Nanobody variants against a TfoX/Sxy family protein

The target was a TfoX/Sxy family protein from Xanthomonadales.

Target sequence: MTQGRASKTNLASEYVAYIADQLSAHREVQVKRFFGGVALLANNIQFAIIMKDTLYFCVHPDNRQHYLDRGMGPFTYQTAKGTVSVQRYYEVPADILEDSEILASWMDIAMVDARQ

Starting nanobody, numbered sequentially along the chain: DVQLVESGGGLVQPGGSLRLSCAASGRTVSEYIMGWFRQAPGKEREFVVAINWEGSTNDAVSLEGRFTISRDNAKNTVYLQINSLRPEDTAVYYCASQGPRSLRDVDLPSNWDYWGQGTLVTVSS

Modelled complex:
């Protein structure tokens, strides 16, 4: 239920709830505010962020190619001086979100990558 | 090179208010995550509040409502407004900056790459 959505942060958005549900089938997930979106934590490790209803996982350079092969890019934001690419976080492909076994595997890799 | 210089600390009465300043050079405060931490005697450094490139903020859950971060982009300065001061707020307050490619958990001091030298706030008991 997404009643009472806050204008700044919506921890109860339908997308956030859906993603948290999907991941929680594999590991306990904590959702907390992270600026204009949310961060996802497991075992106190921030392994993901959700910004504008888009899920990003932590990605070490060694694992980046898995995302690039699927046409995924890093999280970006705009400043007065241009676009900043946050190479630490890559968008999770839609087909991965639909496959619970593969999603769980990618989540475990993201948890390892987040420690680095 | 990046330098963060805090000011505005001092002795205040319980229930009072104080505004701390953090003048930055070498980094444009509107392009980075800027934040405040504090360290009470004998305690570990504790996250207080942060602000990102869009002006969105994060504050420590335990301190909700009493600590407000803001910035003045023209002066390249970040502020911490502390209201309803309590003796347990006595601490050295530090300004910090997180790199633009980081977006790491703000609660952990190790995720912040530049720090000021701190300004002491003492709340009389």
């Amino acid at each position: 239920m997404t009643q009472g959505r806050a204008s700044k942060t919506n921890l109860a958005s339908e997308y956030v709830a859906y993603i948290a549900d999907q991941l929680s089938a594999h590991r306990e997930v904590q959702v907390k505010r992270f600026f204009g979106g949310v961060a996802l934590l497991a075992n106190n490790i921030q392994f993901a962020i959700i910004m504008k209803d888009t899920l990003y996982f932590c990605v070490h350079p060694d694992n980046r190619q898995h995302y690039l092969d699927r046409g995924m890019g890093p999280f970006t934001y705009q400043t007065a001086k241009g676009t900043v690419s946050v190479q630490r976080y890559y968008e999770v492909p839609a087909d991965i979100l639909e496959d619970s076994e593969i999603l769980a595997s990618w989540m475990d890799i993201a948890m390892v990558d987040a420690r680095q | 090179d990046v330098q963060l210089v805090e000011s505005g600390g001092g002795l205040v009465q319980p229930g009072g208010s104080l505004r701390l300043s953090c003048a930055a050079s070498g980094r444009t405060v509107s392009e980075y995550i800027m934040g405040w931490f504090r360290q009470a005697p004998g305690k570990e450094r504790e996250f207080v509040v942060a602000i990102n490139w869009e002006g969105s903020t994060n504050d420590a859950v335990s301190l909700e409502g009493r600590f407000t971060i803001s910035r003045d982009n023209a002066k390249n300065t970040v502020y911490l407004q502390i209201n309803s001061l309590r003796p347990e707020d006595t601490a050295v307050y530090y300004c910090a900056s997180q790199g633009p490619r980081s977006l790491r958990d703000v609660d952990l001091p190790s995720n912040w790459d530049y720090w000021g030298q701190g300004t002491l706030v003492t709340v009389s008991s």

All structures and outcomes described here were predicted by computation rather than measured.

1. Asp105Tyr, in CDR3, was predicted to improve binding and became the incumbent. The aspartate had formed a salt bridge with target Lys32 and rested against Gln46. Tyrosine lay across the target's strand residues Lys32, Leu41 and Gln46, and its backbone hydrogen-bonded to Gln46. Covering this partly nonpolar patch may have outweighed losing the salt bridge and some contacts of binder Arg104.

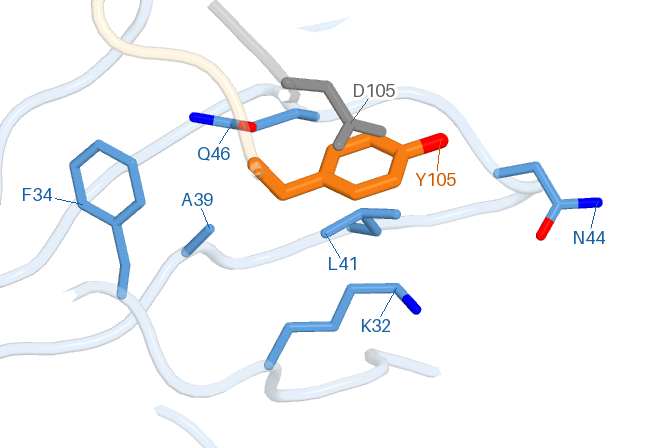
Asp105Tyr is shown with the old side chain in gray, the new one in orange, and target residues including Lys32, Leu41 and Gln46 in blue. Here and below, any dashes link polar atoms that lie close in one sampled model; the text counts only contacts that most of the models share.

2. Tyr32Ile + Ile33Phe, in CDR1, was predicted to be severely damaging and was discarded. Binder position 32 had no stable target contact before or after. Binder Ile33 had touched target Phe34 and Phe35, whereas phenylalanine reached only Phe35, and the nanobody shifted on the target. The larger ring may have crowded this spot, although the two replacements were not separated.

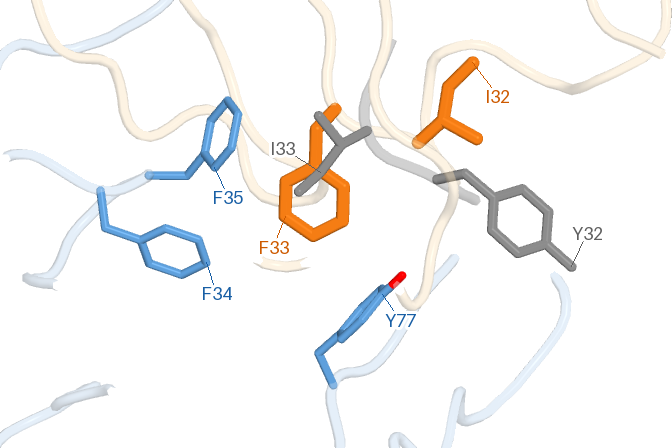
Tyr32Ile + Ile33Phe is shown with target Phe34, Phe35 and Tyr77.

3. Pro100Trp, in CDR3, was predicted to be harmless, and the incumbent stayed. Proline had only grazed target Val86, and tryptophan found no lasting partner, so its large ring apparently added nothing to the interface.

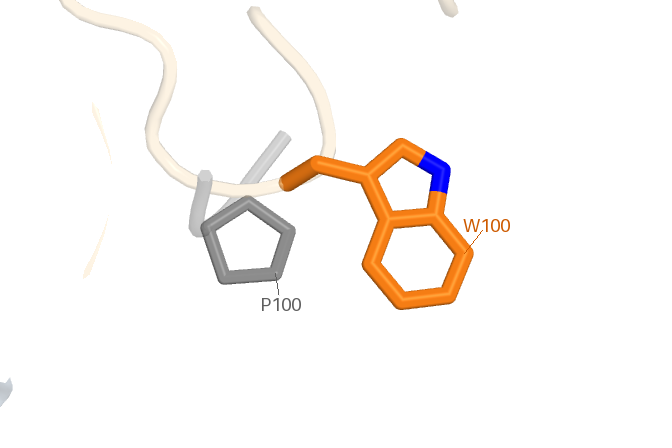
Pro100Trp is shown with no target residue near enough to be drawn.

4. Asn58Tyr, in CDR2, was computed to be unfavorable and was dropped. Asparagine had hydrogen-bonded to the target backbone at Arg33 and Phe35 while lying against Phe34 and Phe35. Tyrosine leaned on target Arg33 and Phe35 without those bonds, and neighboring binder Asp59 lost its salt bridge and backbone hydrogen bond to Arg33. The ring was perhaps too bulky to sit so near the target's main chain.

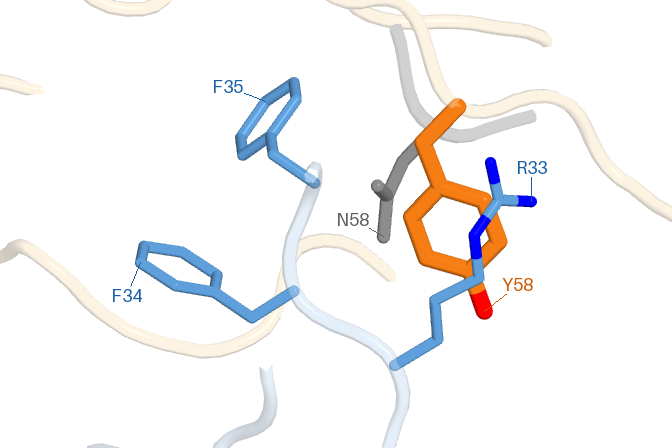
Asn58Tyr is shown with target Arg33, Phe34 and Phe35.

5. Glu31Leu, in CDR1, was predicted to be tolerated but was not adopted. Leucine kept the backbone hydrogen bond to target Tyr77 and the packing against loop residues Thr79 and Lys81, giving up only the salt bridge with Lys81. That charge pair seemed to contribute little, as is common for salt bridges exposed to water.

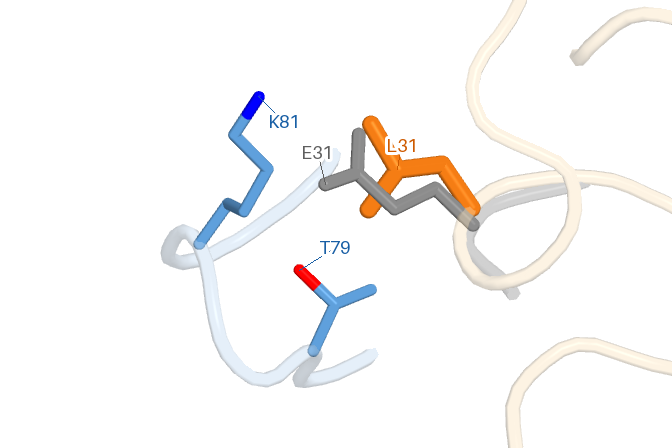
Glu31Leu is shown beside target Thr79 and Lys81.

6. Glu31Trp was computed to be neutral, leaving the incumbent in place. Like leucine, tryptophan preserved the contacts with target Tyr77, Thr79 and Lys81 apart from the salt bridge, suggesting that this site accepted quite different side chains. Binder Asn58 and Asp59 lost some contacts with target Arg33 and Phe34 at no evident net cost.

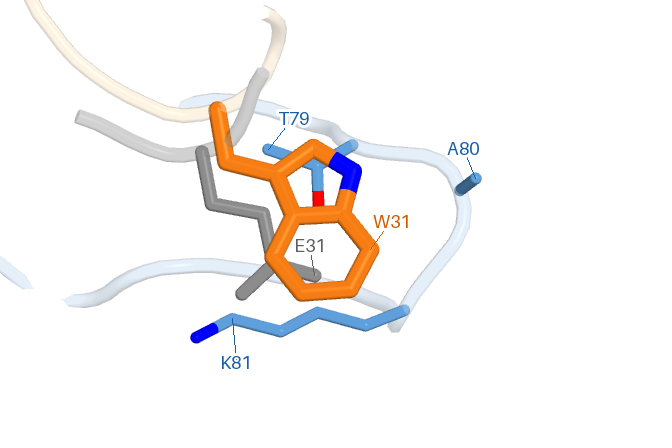
Glu31Trp is shown beside target Thr79, Ala80 and Lys81.

7. Ser56Pro, in CDR2, was predicted to impair binding and was rejected. Both residues touched target Phe35, but the backbone hydrogen bond to target Arg33 moved from binder Asp59 to Thr57. Binder Ile33 also lost contact with target Phe34, and binder Leu103 its bond to target Gln46. Proline restricts the backbone and may have distorted the loop.

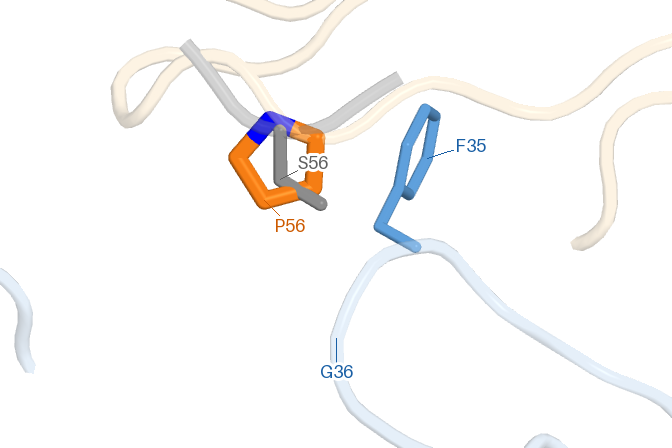
Ser56Pro is shown with target Phe35 and Gly36.

8. Ile33Met + Arg101Lys, in CDR1 and CDR3, was predicted to be harmful and was not kept. Methionine retained the packing against target Phe34 and Phe35. Binder Arg101 had rested on target Gln87, whereas lysine only brushed target Arg88, and binder Asp59 lost its backbone bond to target Arg33. These modest changes did not reveal which replacement was responsible.

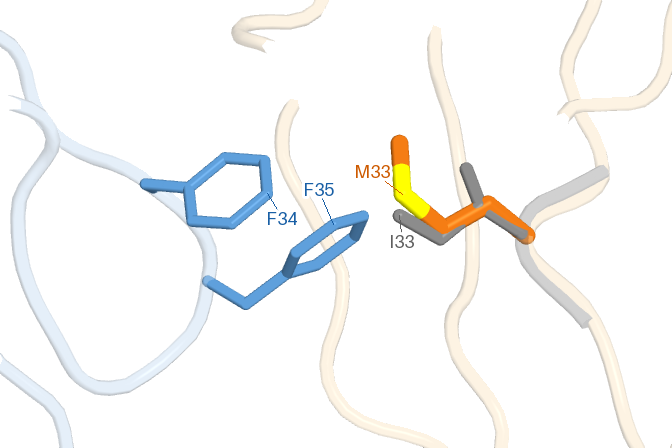
Ile33Met is shown with target Phe34 and Phe35.

9. Trp53Glu, in CDR2, was computed to be strongly unfavorable, and the incumbent stood. Tryptophan had packed against target Phe75 and Tyr77, while glutamate offered only a hydrogen bond to Tyr77. The nanobody moved, and binder Glu31 and Ile33 lost contacts as well. A smaller, charged side chain was probably a poor substitute for a broad ring on this aromatic surface.

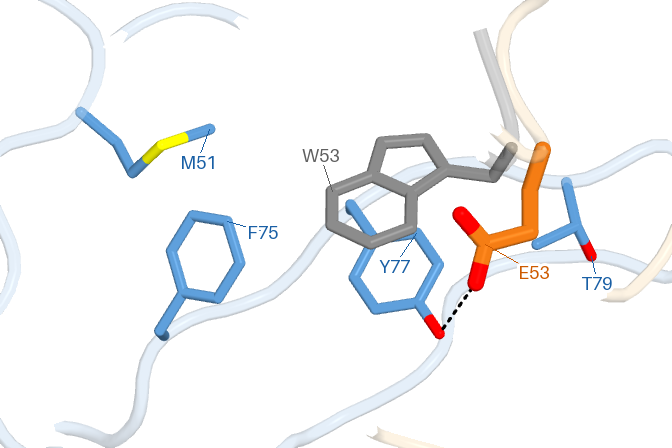
Trp53Glu is shown with target Met51, Phe75, Tyr77 and Thr79.

10. Thr57Tyr + Arg104His, in CDR2 and CDR3, was predicted to be tolerated, without displacing the incumbent. Threonine had scarcely reached target Phe35, but tyrosine lay along target Gly4, Arg5 and Ala6, with backbone hydrogen bonds to Arg5 and Ser7. Histidine relieved the like-charge pairing with target Arg88 and lightly touched Phe34 and Gln46. Contacts lost by binder Asn58 and Tyr105 may have offset these apparent gains.

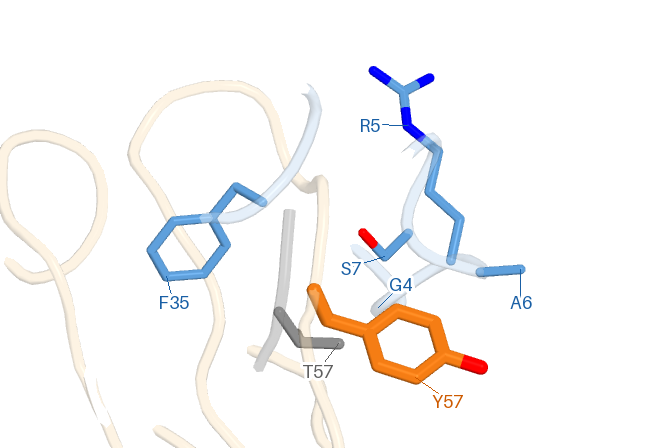
Thr57Tyr is shown with target Gly4, Arg5, Ala6, Ser7 and Phe35.

11. Asn58Tyr + Pro100Val was predicted to be damaging and was set aside. Valine gained packing against target Val84, and tyrosine touched target Arg5, Arg33 and Phe35. However, the asparagine's hydrogen bonds again disappeared, along with the links from binder Asp59 to target Arg33. The resemblance to step 4 pointed to tyrosine as the likely cause.

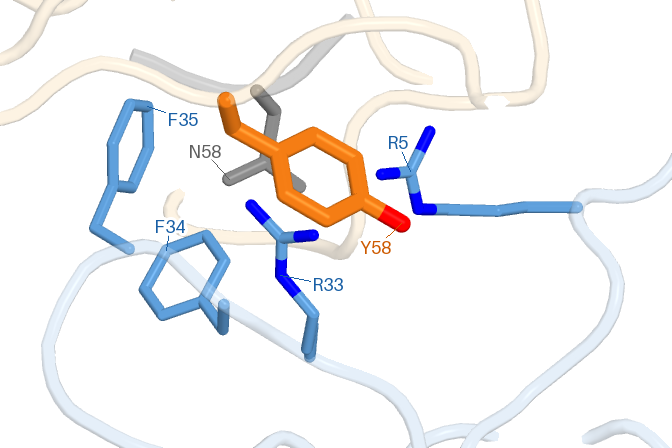
Asn58Tyr is shown with target Arg5, Arg33, Phe34 and Phe35.

12. Asn58Leu was predicted to be harmless, though it was not carried forward. Leucine rested against target Arg33 and Phe35 without the asparagine's hydrogen bonds, and binder Asp59 lost its salt bridge but kept its backbone bond. The lost interactions therefore seemed dispensable, making bulk or shape the likelier explanation for tyrosine's penalty.

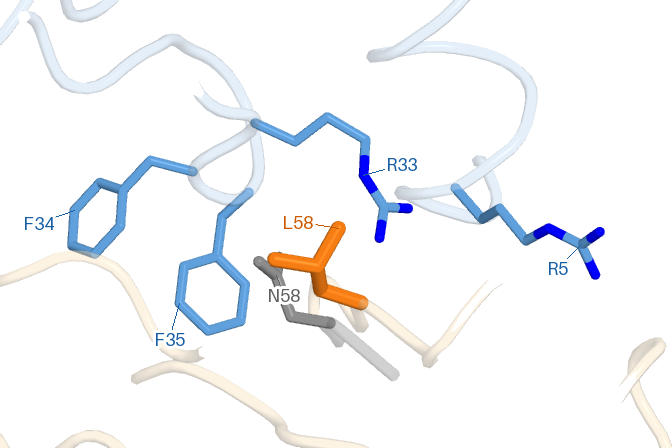
Asn58Leu is shown with target Arg5, Arg33, Phe34 and Phe35.

13. Tyr32Gly + Tyr105Asp was predicted to be advantageous and became the new incumbent. Binder Tyr32 had made no stable contact, whereas the glycine backbone hydrogen-bonded to target Tyr77. The backbone of binder Pro100 also gained a bond to Tyr77, while that of Glu31 lost its own. Binder Asp105 recovered its salt bridge with target Lys32. Because this reversed step 1, glycine alone accounted for the advance over the starting design, perhaps by letting the loops settle around target Tyr77.

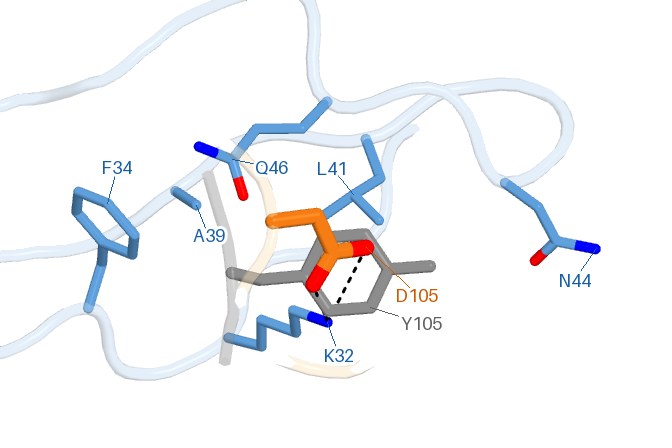
Tyr105Asp is shown with target residues including Lys32, Leu41 and Gln46.

14. Leu103Met, in CDR3, was computed to be neutral, so leucine stayed. Methionine reproduced the packing against target Phe34, Phe75, Val86 and Tyr89 and the backbone hydrogen bond to Tyr89. This hydrophobic cluster appeared to accept either nonpolar side chain, the two being similar in size.

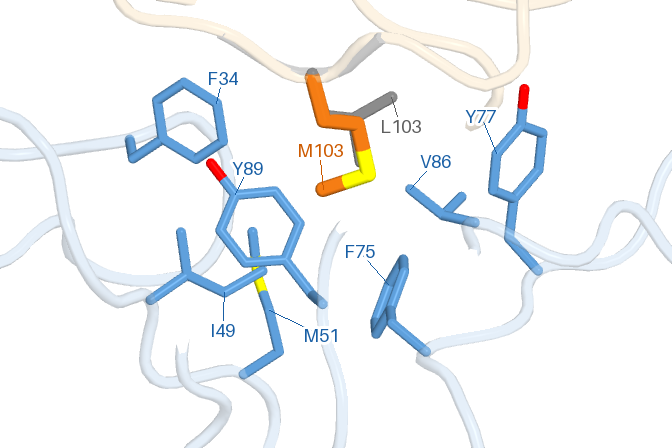
Leu103Met is shown among target residues including Phe34, Phe75, Val86 and Tyr89.

15. Asn58Ser was predicted to be tolerated, and the incumbent was unchanged. Serine still touched target Phe35 and hydrogen-bonded to its backbone, but no longer engaged Arg33 or Phe34. As with leucine, the asparagine's full set of contacts seemed unnecessary.

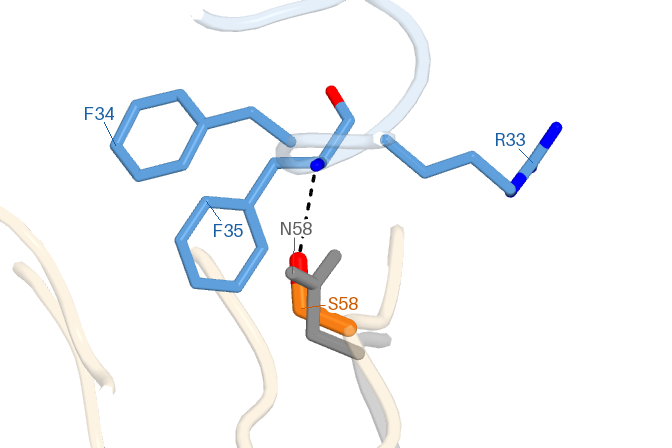
Asn58Ser is shown with target Arg33, Phe34 and Phe35.

16. Val106Arg + Asp107Trp, in CDR3, was predicted to impair binding greatly and was discarded. Arginine exchanged valine's packing against target Phe35 for contact with Phe34 and a hydrogen bond to the Arg33 backbone. Tryptophan only skimmed target Lys32, which lost its salt bridges to both binder Asp105 and Asp107. Removing a negative charge and adding a positive one near this lysine was a plausible cause, but neither replacement was tested alone.

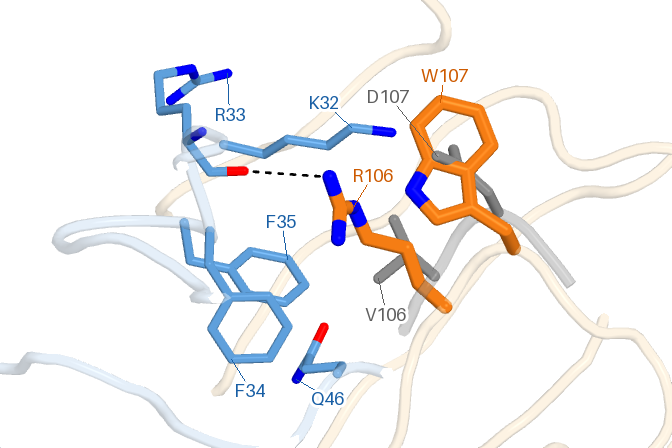
Val106Arg + Asp107Trp is shown with target Lys32, Arg33, Phe34, Phe35 and Gln46.

17. Thr28Asp + Gly32Tyr, in CDR1, was predicted to be very harmful and was rejected. Aspartate turned threonine's hydrogen bond with target Lys81 into a salt bridge. The restored tyrosine made no lasting contact, and the backbone bonds from binder positions 32 and 100 to target Tyr77 vanished, although the bond from Glu31 returned. This mirrored step 13 and implicated the loss of glycine, without excluding a cost from the aspartate.

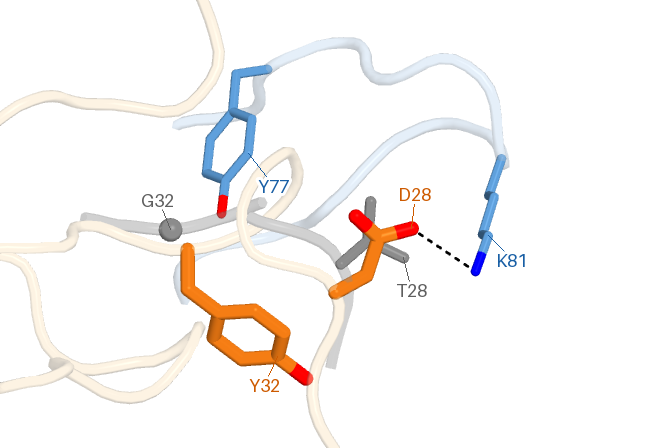
Thr28Asp + Gly32Tyr is shown with target Tyr77 and Lys81.

18. Arg104Gln + Val106Trp, in CDR3, was computed to be unfavorable and was not retained. Glutamine stayed against target Arg88 without the like charge. Tryptophan kept valine's contact with target Phe35, added Lys32 and Phe34, and hydrogen-bonded to the Arg33 backbone, while binder Asn58 lost touch with target Phe34. The contacts, mostly gains, did not explain the result, though crowding was possible.

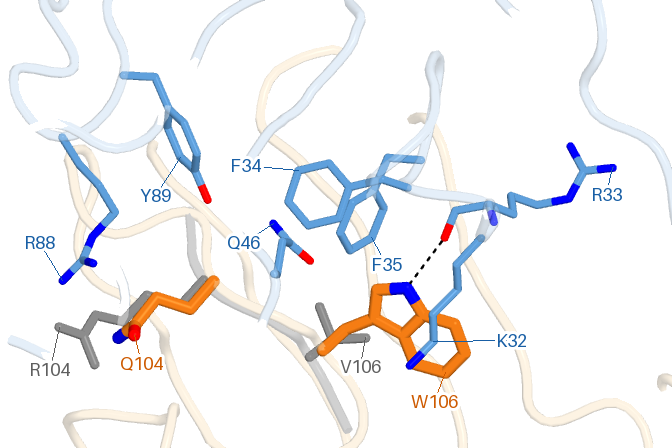
Arg104Gln + Val106Trp is shown with target residues including Lys32, Arg33, Phe34, Phe35 and Arg88.

The best design overall came from step 13. It differed from the start only by Tyr32Gly and was predicted to bind far better, with a confidently modelled interface.

Final sequence: DVQLVESGGGLVQPGGSLRLSCAASGRTVSEGIMGWFRQAPGKEREFVVAINWEGSTNDAVSLEGRFTISRDNAKNTVYLQINSLRPEDTAVYYCASQGPRSLRDVDLPSNWDYWGQGTLVTVSS

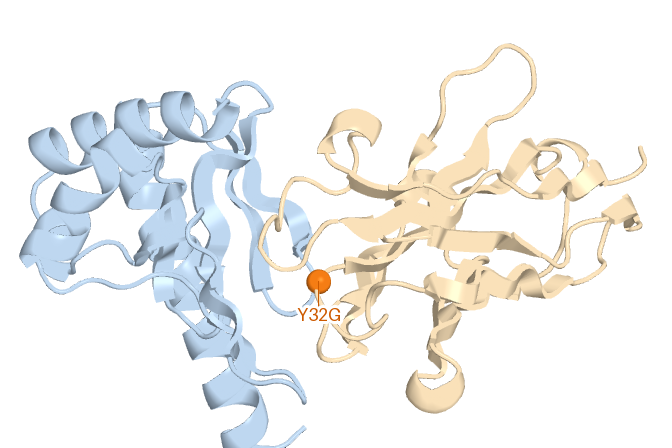
The whole final complex is shown with the target in pale blue, the binder in pale orange and the Tyr32Gly site as orange spheres.

Taken together, the predictions favored a binder that covered the target's aromatic residues and offered backbone hydrogen bonds to target Tyr77. Glycine at binder position 32 gave the clearest gain. The modelled interface rested on aromatic Trp53 against target Phe75 and Tyr77, and on leucine or methionine at binder position 103 against target Phe34, Phe75, Val86 and Tyr89. Small or medium side chains at binder positions 33, 50, 52, 56, 58 and 106 surrounded target Phe35, with asparagine, serine or leucine all acceptable at 58. Binder Asp105 and Asp107 paired with target Lys32. Tyrosine at 105 was favored in the starting design but was never tested alongside Gly32, and binder positions 31 and 100 tolerated single replacements without benefit.

The predictions disfavored glutamate at binder position 53, proline at 56, tyrosine at 58 and a return to tyrosine at 32. Less certainly, since the evidence came from paired replacements, they also argued against longer or bulkier residues at binder positions 33 and 106 and against removing the acid at 107.